The target is an NADPH-dependent FMN reductase-like domain-containing protein from Bacillota, possibly just one domain of it: MKVVAINGSPRKGGNTAQCLEVMAKEFEREGIEFEVLQPGANVKPCMACYHCLNTGSLHCVQTSDMVNEIIDKCIEADGIVLASPVYHGGIAGSMKCVLDRLMLAAGCGDNQLHHKVGAALCTLRRSGGMETYQQLLGTMDAMEMLIVTSDYWGAVHGADPGEVQQDTEGLEVVAKLARNIAWTVKVIDAAKGKIDPPETHKRTFTNFIR

The starting design is a 67-residue minibinder: MKSEDEYINSLAEAFAGLSPEQLKETFDDLLEATGDKEAVKKVLDRLIKNYGKDDKDVVKHVEEKLK

A model of the two together, with the target as the first chain:
């Protein structure tokens, strides 16, 4: 069983990466494969060209960054962790670019993300944690993902790289989140061939033009 | 959007907002993603016809890639 994380931080080795290292240790104990994908700052925005939907290719037409690799890994995974630093009350801008292209290419047509386990966390110095955390959850909510939570909100405090290590309560929340993810992906796997998931139907599409 | 014409129009509309440097890269991406030289040519022609995006360096770049 495999879980992938998208680290939306543009900085290598920052606080978000260190939170994901805490998750990695828990997944190792639980026998879960864990891969962290960090696209960095150089991610192009969605162009709204609809290449992905019109062709059904499950890939963005833009091939010069990590996004198509991220799409493939997310489709393959049993669980997806969305992790971002808080930038001005929301996710990092490059993370939004990833999510827009991932969601359109893999989620909006024949939804490849449905019923995957989804989880979120963010890192911050002081303010904007709840807005950012909820923004990440909203992404998964729209894709029919099975959201798994910890025993508290996934916001871990630290300014400079490494300072999250001093947020003992926050790191315990992250560790518990990883254990809940691991349990949930195992539960879903154990139910295969015993409890059929609901049928997926093509959604009715409307627009509000009057 | 299932018709080829709608597909070509959607791409041309999106590409119309790009700089010449972005267009060169994005046409390369389109060719790599589709492997369809005819579709790429149609997008270029539609971009020129409908949006006036006829930068000589972009046109030369795309046409060399289609040879």
């Amino acid at each position: 069983m495999k879980v992938v994380a998208i680290n939306g931080s543009p900085r290598k080795g920052g606080n978000t990466a260190q939170c994901l290292e805490v998750m990695a240790k828990e997944f190792e104990r639980e026998g879960i494969e864990f891969e962290v994908l960090q696209p960095g700052a150089n991610v192009k925005p969605c162009m709204a060209c609809y290449h992905c939907l019109n062709t059904g290719s499950l890939h963005c037409v833009q091939t010069s960054d990590m996004v198509n690799e991220i799409i493939d890994k997310c489709i393959e995974a049993d669980g997806i962790v969305l992790a971002s630093p808080v930038y001005h009350g929301g996710i990092a801008g490059s993370m939004k670019c990833v999510l827009d292209r991932l969601m359109l290419a893999a989620g909006c047509g024949d939804n490849q993300l449905h019923h995957k386990v989804g989880a979120a966390l963010c890192t911050l110095r002081r303010s904007g944690g709840m807005e950012t955390y909820q923004q990440l959850l909203g992404t998964m909510d729209a894709m029919e993902m099975l959201i798994v939570t910890s025993d508290y909100w996934g916001a871990v405090h630290g300014a400079d790289p490494g300072e999250v290590q001093q947020d003992t309560e926050g790191l315990e929340v992250v560790a518990k989140l990883a254990r809940n993810i691991a349990w949930t992906v195992k539960v879903i796997d154990a139910a295969k061939g015993k409890i059929d998931p609901p049928e997926t139907h093509k959604r009715t599409f409307t627009n509000f033009i009057r | 959007m299932k018709s080829e014409d709608e597909y070509i129009n959607s791409l041309a509309e999106a590409f119309a907002g790009l700089s010449p440097e972005q267009l060169k890269e994005t046409f390369d991406d389109l060719l790599e993603a589709t492997g369809d030289k005819e579709a790429v040519k149609k997008v270029l022609d539609r971009l020129i016809k409908n949006y006036g995006k006829d930068d000589k360096d972009v046109v030369k770049h795309v046409e060399e890639k289609l040879k």

The site is mostly loop: target K44, M47 to Y50 and V61 to S64, with H51, N54 and T55 in helices. Target M47, C49 and V61 offer hydrophobic surface among polar neighbours. The binder's first helix lies against target M47, C49 and H51, while its second reaches K44, M47 and V61 to S64.

Every structure and binding outcome here is computed, not measured. Each variant is compared with its parent, the best design so far.

Do Y7Q, E25Q, D29I and E32D render the binder less effective at binding the target?

Result: Yes, it is predicted to be far less effective. In the parent, binder Y7 hydrogen-bonds to target H51 and rests against N54 and T55. Binder E25 forms a salt bridge with target K44, and binder D29 and E32 hydrogen-bond to target T63. The variant cannot be placed reliably on the target, and no single mutation can take the blame.

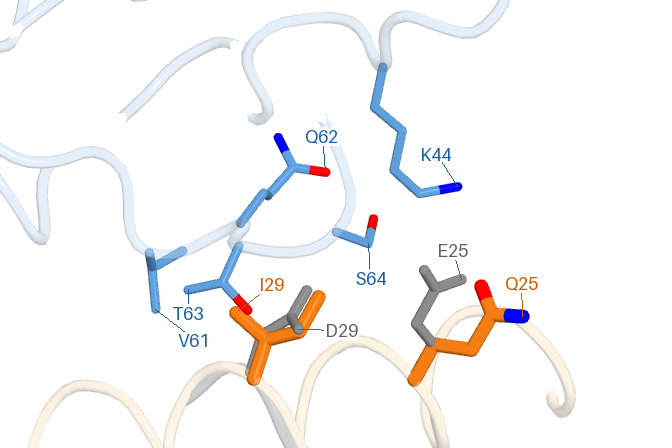
D29I and E25Q, laid onto the parent's pose near target K44 and V61 to S64, with old side chains gray, new ones orange and target residues blue. Only one of the repeated predictions is pictured each time, with dashes for its possible hydrogen bonds; the text follows the consensus of the predictions, so the two can differ.

Is binding gained or reduced with M1Q, E25D, D29Q and E32N?

Result: Reduced, and sharply, in the prediction. Binder M1 touches target N54 in the parent, while the three acids engage target K44 and Q62 to S64. No dependable docking emerges afterwards. Shortening one acid and neutralising two may disturb too much of that polar patch.

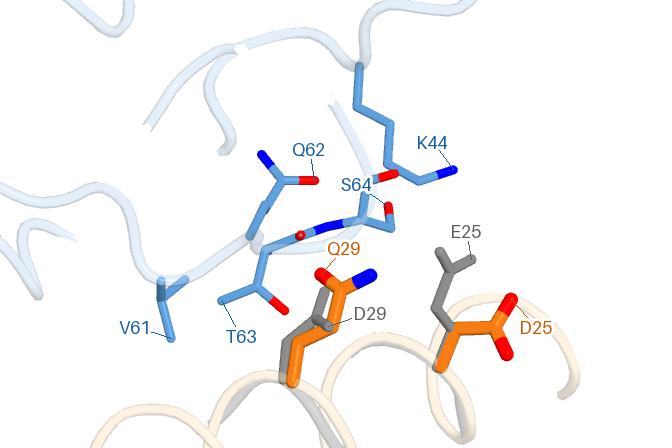
D29Q and E25D, laid onto the parent's pose beside target K44 and V61 to S64.

Assume E25D and T26M are introduced. Is binding predicted to drop?

Result: No, it is predicted to stay about level. The shorter binder D25 loses target K44 and S64, and binder S10 loses its hydrogen bond to the target C49 backbone. Binder M26 keeps threonine's contact with target M47 and adds Q62, which may compensate. The starting design remains the parent.

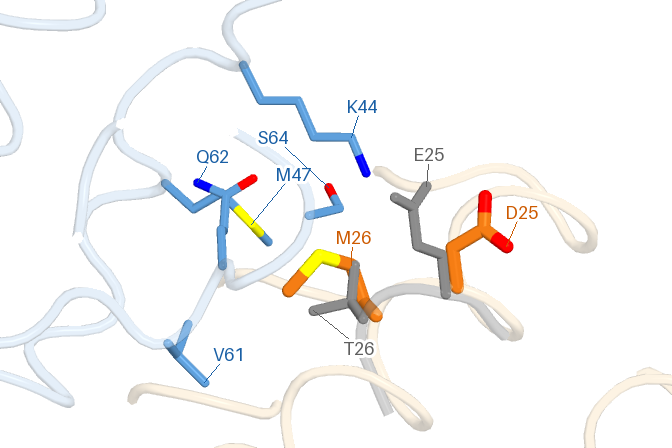
T26M and E25D with target K44, M47, Q62 and S64.

Can you tell me whether S10V and E25Y affect binding?

Result: They seem to: predicted binding weakens greatly. Valine lacks the hydroxyl that binder S10 offers the target C49 backbone, and tyrosine lacks the charge that pairs with target K44. Either could matter, but the modelled complex is too uncertain to say.

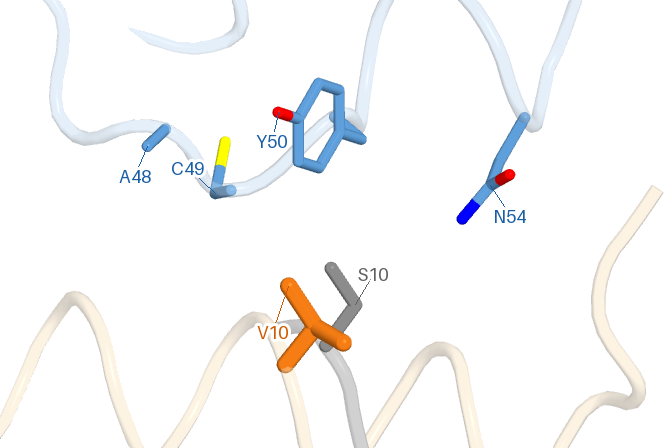
S10V beside target A48, C49, Y50 and N54.

Can I order M1P, S3D, E6K and D29E without worrying about losing binding?

Result: Yes, going by the prediction, binding should improve. Binder E29 still lies against target Q62 and now hydrogen-bonds to the backbone of T63 and S64, plausibly thanks to its extra reach. Binder P1 gives up target N54, positions 3 and 6 make no steady contact, and binder S10, E25 and E32 lose hydrogen bonds. The credit cannot be divided, and all four mutations carry forward.

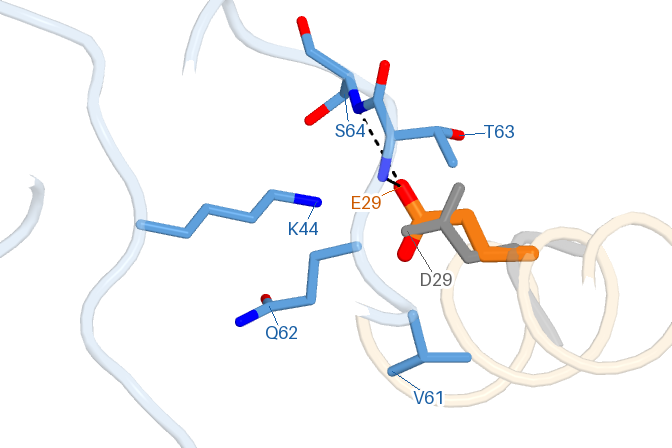
D29E with target K44 and V61 to S64.

Do Y7T and E29I make the binder less effective?

Result: Yes, much less effective, as modelled. Threonine is too small to replace the binder Y7 ring across target H51, N54 and T55, and an isoleucine side chain cannot hydrogen-bond to the target backbone. With no trustworthy pose for the variant, both explanations are inferences.

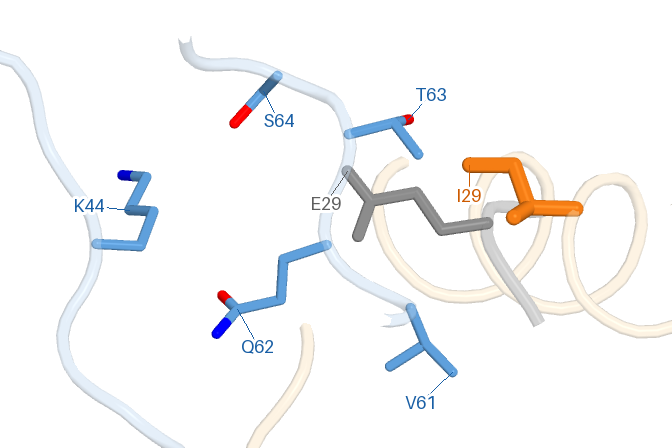
E29I beside target K44 and V61 to S64.

Is binding gained or reduced with S10Q and L23R?

Result: Gained, according to the prediction. Binder S10 only grazes target C49 and N54, whereas the longer Q10 packs against target Y50 and hydrogen-bonds to N54. Binder P1 also picks up target N54, and binder E29 adds a hydrogen bond to target T63. Position 23 has no steady contact either way, so Q10 is the likelier contributor. Both mutations join the parent.

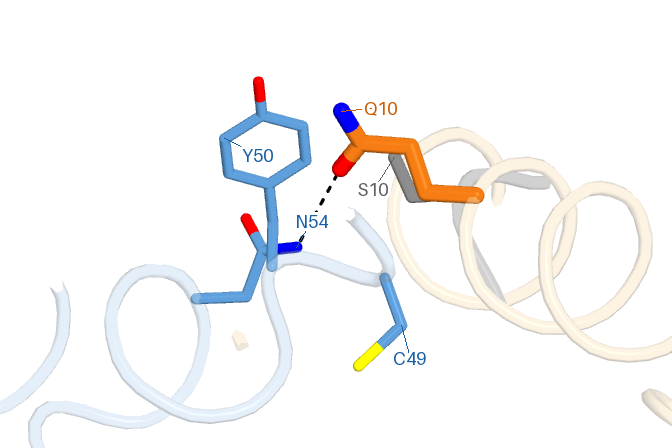
S10Q with target C49, Y50 and N54.

Suppose E25Y and A33T are introduced. Is binding predicted to drop?

Result: Yes, it is predicted to drop steeply. Binder Y25 leans on target S64, giving up glutamate's hydrogen bond there and its salt bridge to K44. Binder T33, like the alanine before it, only brushes the target. The lost charge pair may contribute, though the earlier E25D variant tolerates that loss, so added bulk could also matter.

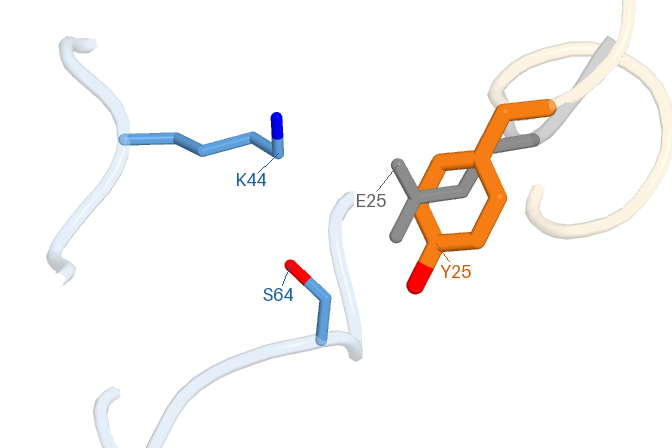
E25Y beside target K44 and S64.

Can you tell me whether Y7A and E29L change how the binder binds?

Result: They appear to: computed binding is far weaker. Alanine removes the ring that meets target H51, and leucine removes the carboxylate that bonds to target T63 and S64. No convincing pose remains. Binder positions 7 and 29 again change together, so their effects cannot be separated.

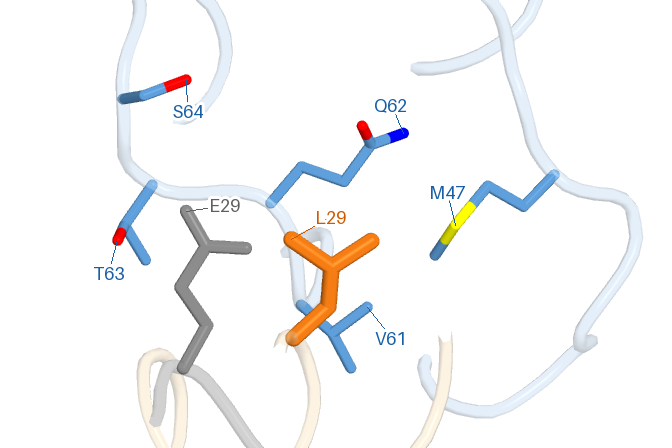
E29L with target M47 and V61 to S64.

Can I order P1S and T34Y without risking binding?

Result: No, binding is expected to fall a long way. In the parent, binder P1 rests on target N54 and binder T34 just skims target H51. The variant's placement is uncertain. A bulky tyrosine might crowd that edge, or serine might lose proline's packing.

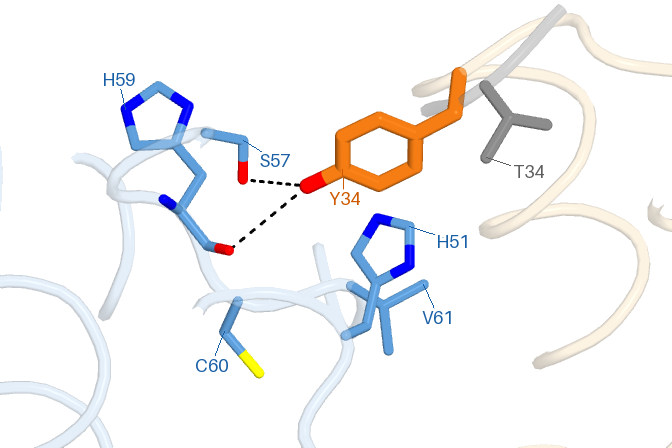
T34Y near target H51, S57, H59, C60 and V61.

Do T26V and K67A render the binder less effective?

Result: No, it is predicted to be more effective. Binder V26 meets target M47 just as threonine does, but swaps a hydroxyl for a methyl, which probably suits the greasy methionine better. Binder L18 eases away from target M47, and position 67 makes no steady contact before or after. Both mutations are kept, though neither is tested alone.

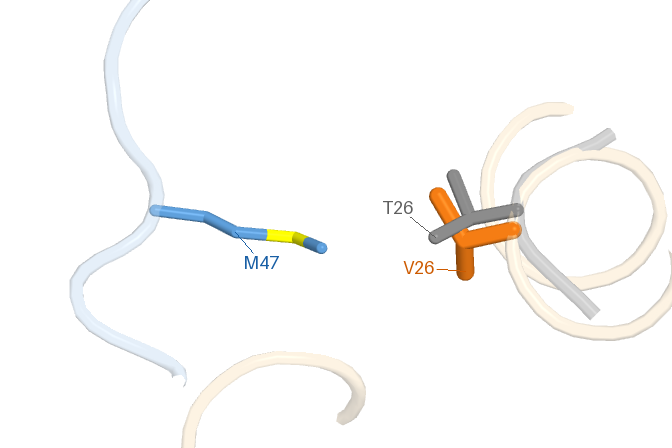
T26V beside target M47.

Is binding gained or reduced with P1M and D54N?

Result: Predicted binding is reduced. Binder M1 does not keep proline's contact with target N54. The binder's own residue 54 sits in a loop with no steady target contact in either form, so the lost packing at position 1 is the more visible suspect.

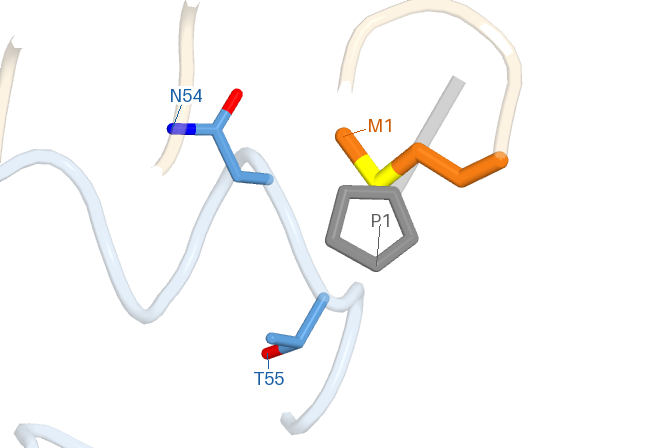
P1M with target N54 and T55.

Assume E32N and A39I are made. Is binding predicted to drop?

Result: No, it is predicted to rise. Neither binder position 32, in the second helix, nor 39, in the third, holds a steady contact before or after. The contacts do not explain this gain. Both mutations enter the parent.

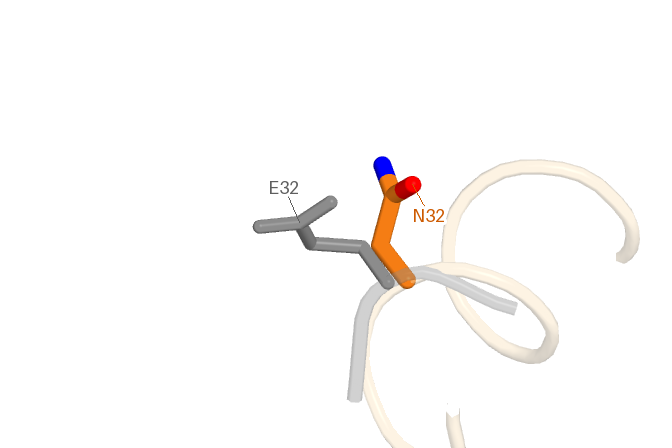
E32N, with no target residue close enough to draw.

Can you tell me whether P1M and N32E affect binding?

Result: They seem to: modelled binding weakens. Methionine at binder position 1 again loses target N54, while position 32 stays out of steady contact. The repeat hints that proline is preferable in this parent, although undoing E32N may also cost something.

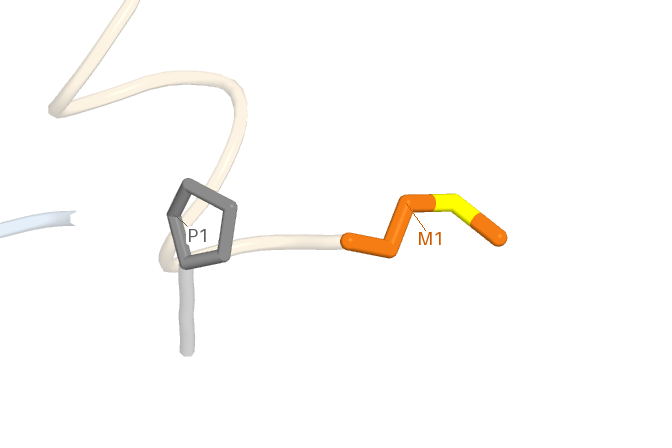
P1M, with the old binder laid onto the new pose and no target residue near enough to draw.

Can I order Q10I and A14F without worrying about binding?

Result: No, a large drop is predicted. Isoleucine cannot make binder Q10's hydrogen bond to target N54. Binder A14 sits against target M47 and C49, where phenylalanine may simply not fit. The variant has no reliable pose to confirm either idea.

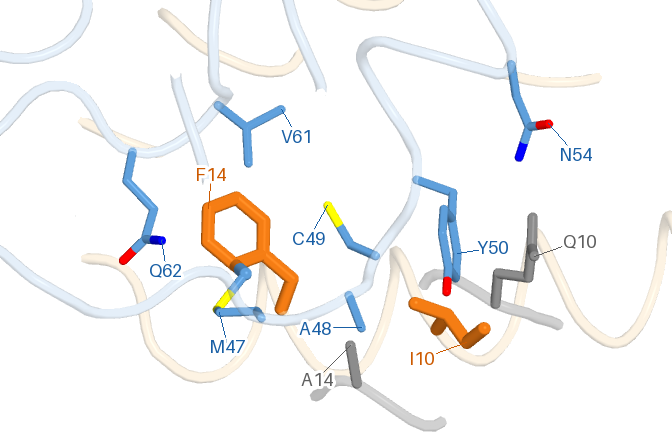
Q10I and A14F among target M47, C49, Y50 and N54.

Do Q10N, E29D, N50E and V59I leave the binder less effective?

Result: Yes, less effective in the prediction. Binder N10 only grazes target Y50 and N54, losing glutamine's hydrogen bond. Binder D29 touches target V61 and Q62 and bonds to T63, but no longer to its backbone. Binder E25 gains a hydrogen bond to target S64, and binder positions 50 and 59 make no steady contact.

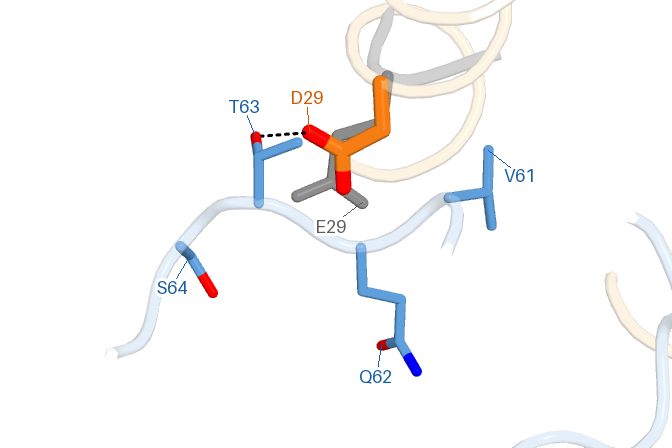
E29D beside target V61, Q62, T63 and S64.

Is binding gained or reduced with just Q10N and E29D?

Result: Reduced, as computed. The same contact changes appear at binder positions 10 and 29, and binder P1 also slips off target N54. This pair is therefore enough to lower predicted binding. Each mutation keeps its functional group but loses a methylene, suggesting that reach matters at one or both positions.

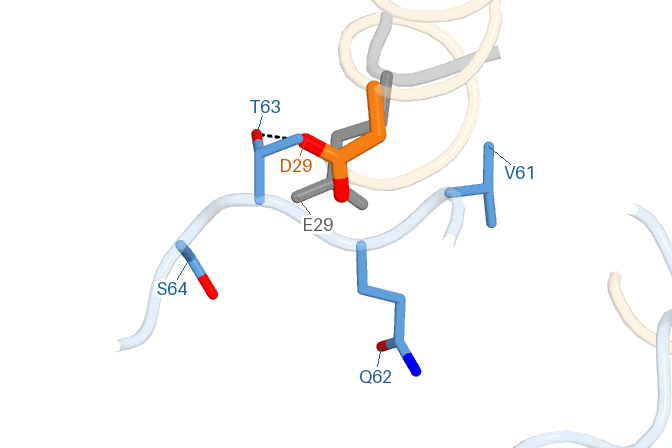
E29D with target V61 to S64.

Suppose L18K and E25L are introduced. Is binding predicted to drop?

Result: Yes, it is predicted to drop. Binder K18 lies against target M47, which leucine hardly reaches, but binder L25 loses the salt bridge to target K44 and finds no replacement. The new packing apparently does not cover the costs.

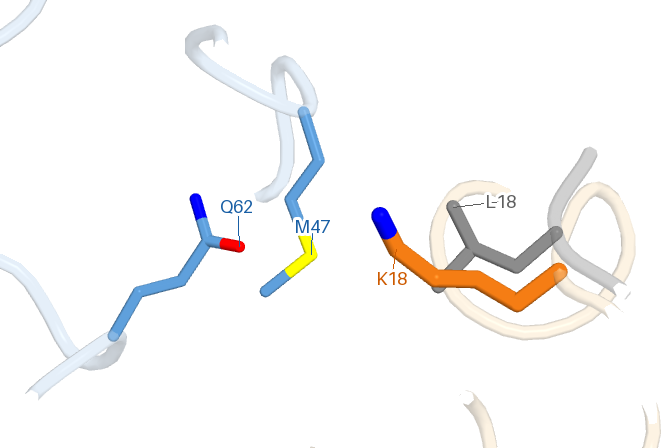
L18K near target M47 and Q62.

The best design overall carries M1P, S3D, E6K, S10Q, L23R, T26V, D29E, E32N, A39I and K67A. It has a confidently modelled interface and is predicted to bind far better than the start.

Its sequence is: PKDEDKYINQLAEAFAGLSPEQRKEVFDELLNATGDKEIVKKVLDRLIKNYGKDDKDVVKHVEEKLA

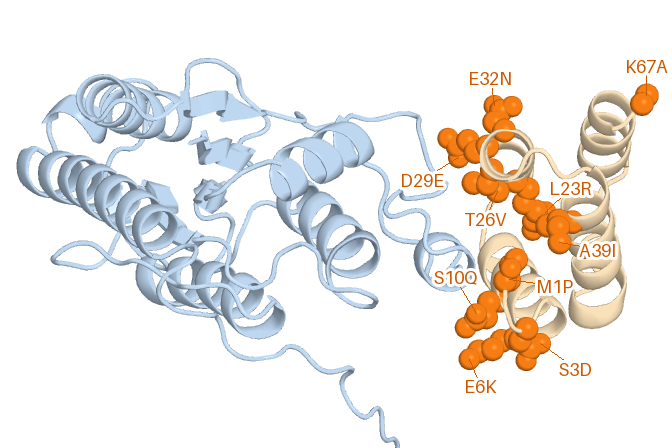
The whole final complex, with the target pale blue, the binder pale orange and side chains that differ from the start as orange spheres.

The predictions favor a hydrophobic centre flanked by polar side chains with enough reach. In the centre, binder L11, A14, F15 and V26 cover target M47 and C49, and binder L30 meets target V61. On one flank, they favor a tyrosine at binder position 7 for target H51, a glutamine at 10 for target Y50 and N54, and probably a proline at 1. On the other, they favor glutamates at binder position 29, for the target T63 backbone, and at 25, for target K44, although aspartate at 25 is tolerated alongside T26M.

Because every variant combines mutations, the warnings are inferences. The predictions argue against removing the ring at binder position 7, shortening Q10 and E29 together, placing hydrophobic or aromatic side chains at 10, 25 or 29, and adding large rings at 14 or 34.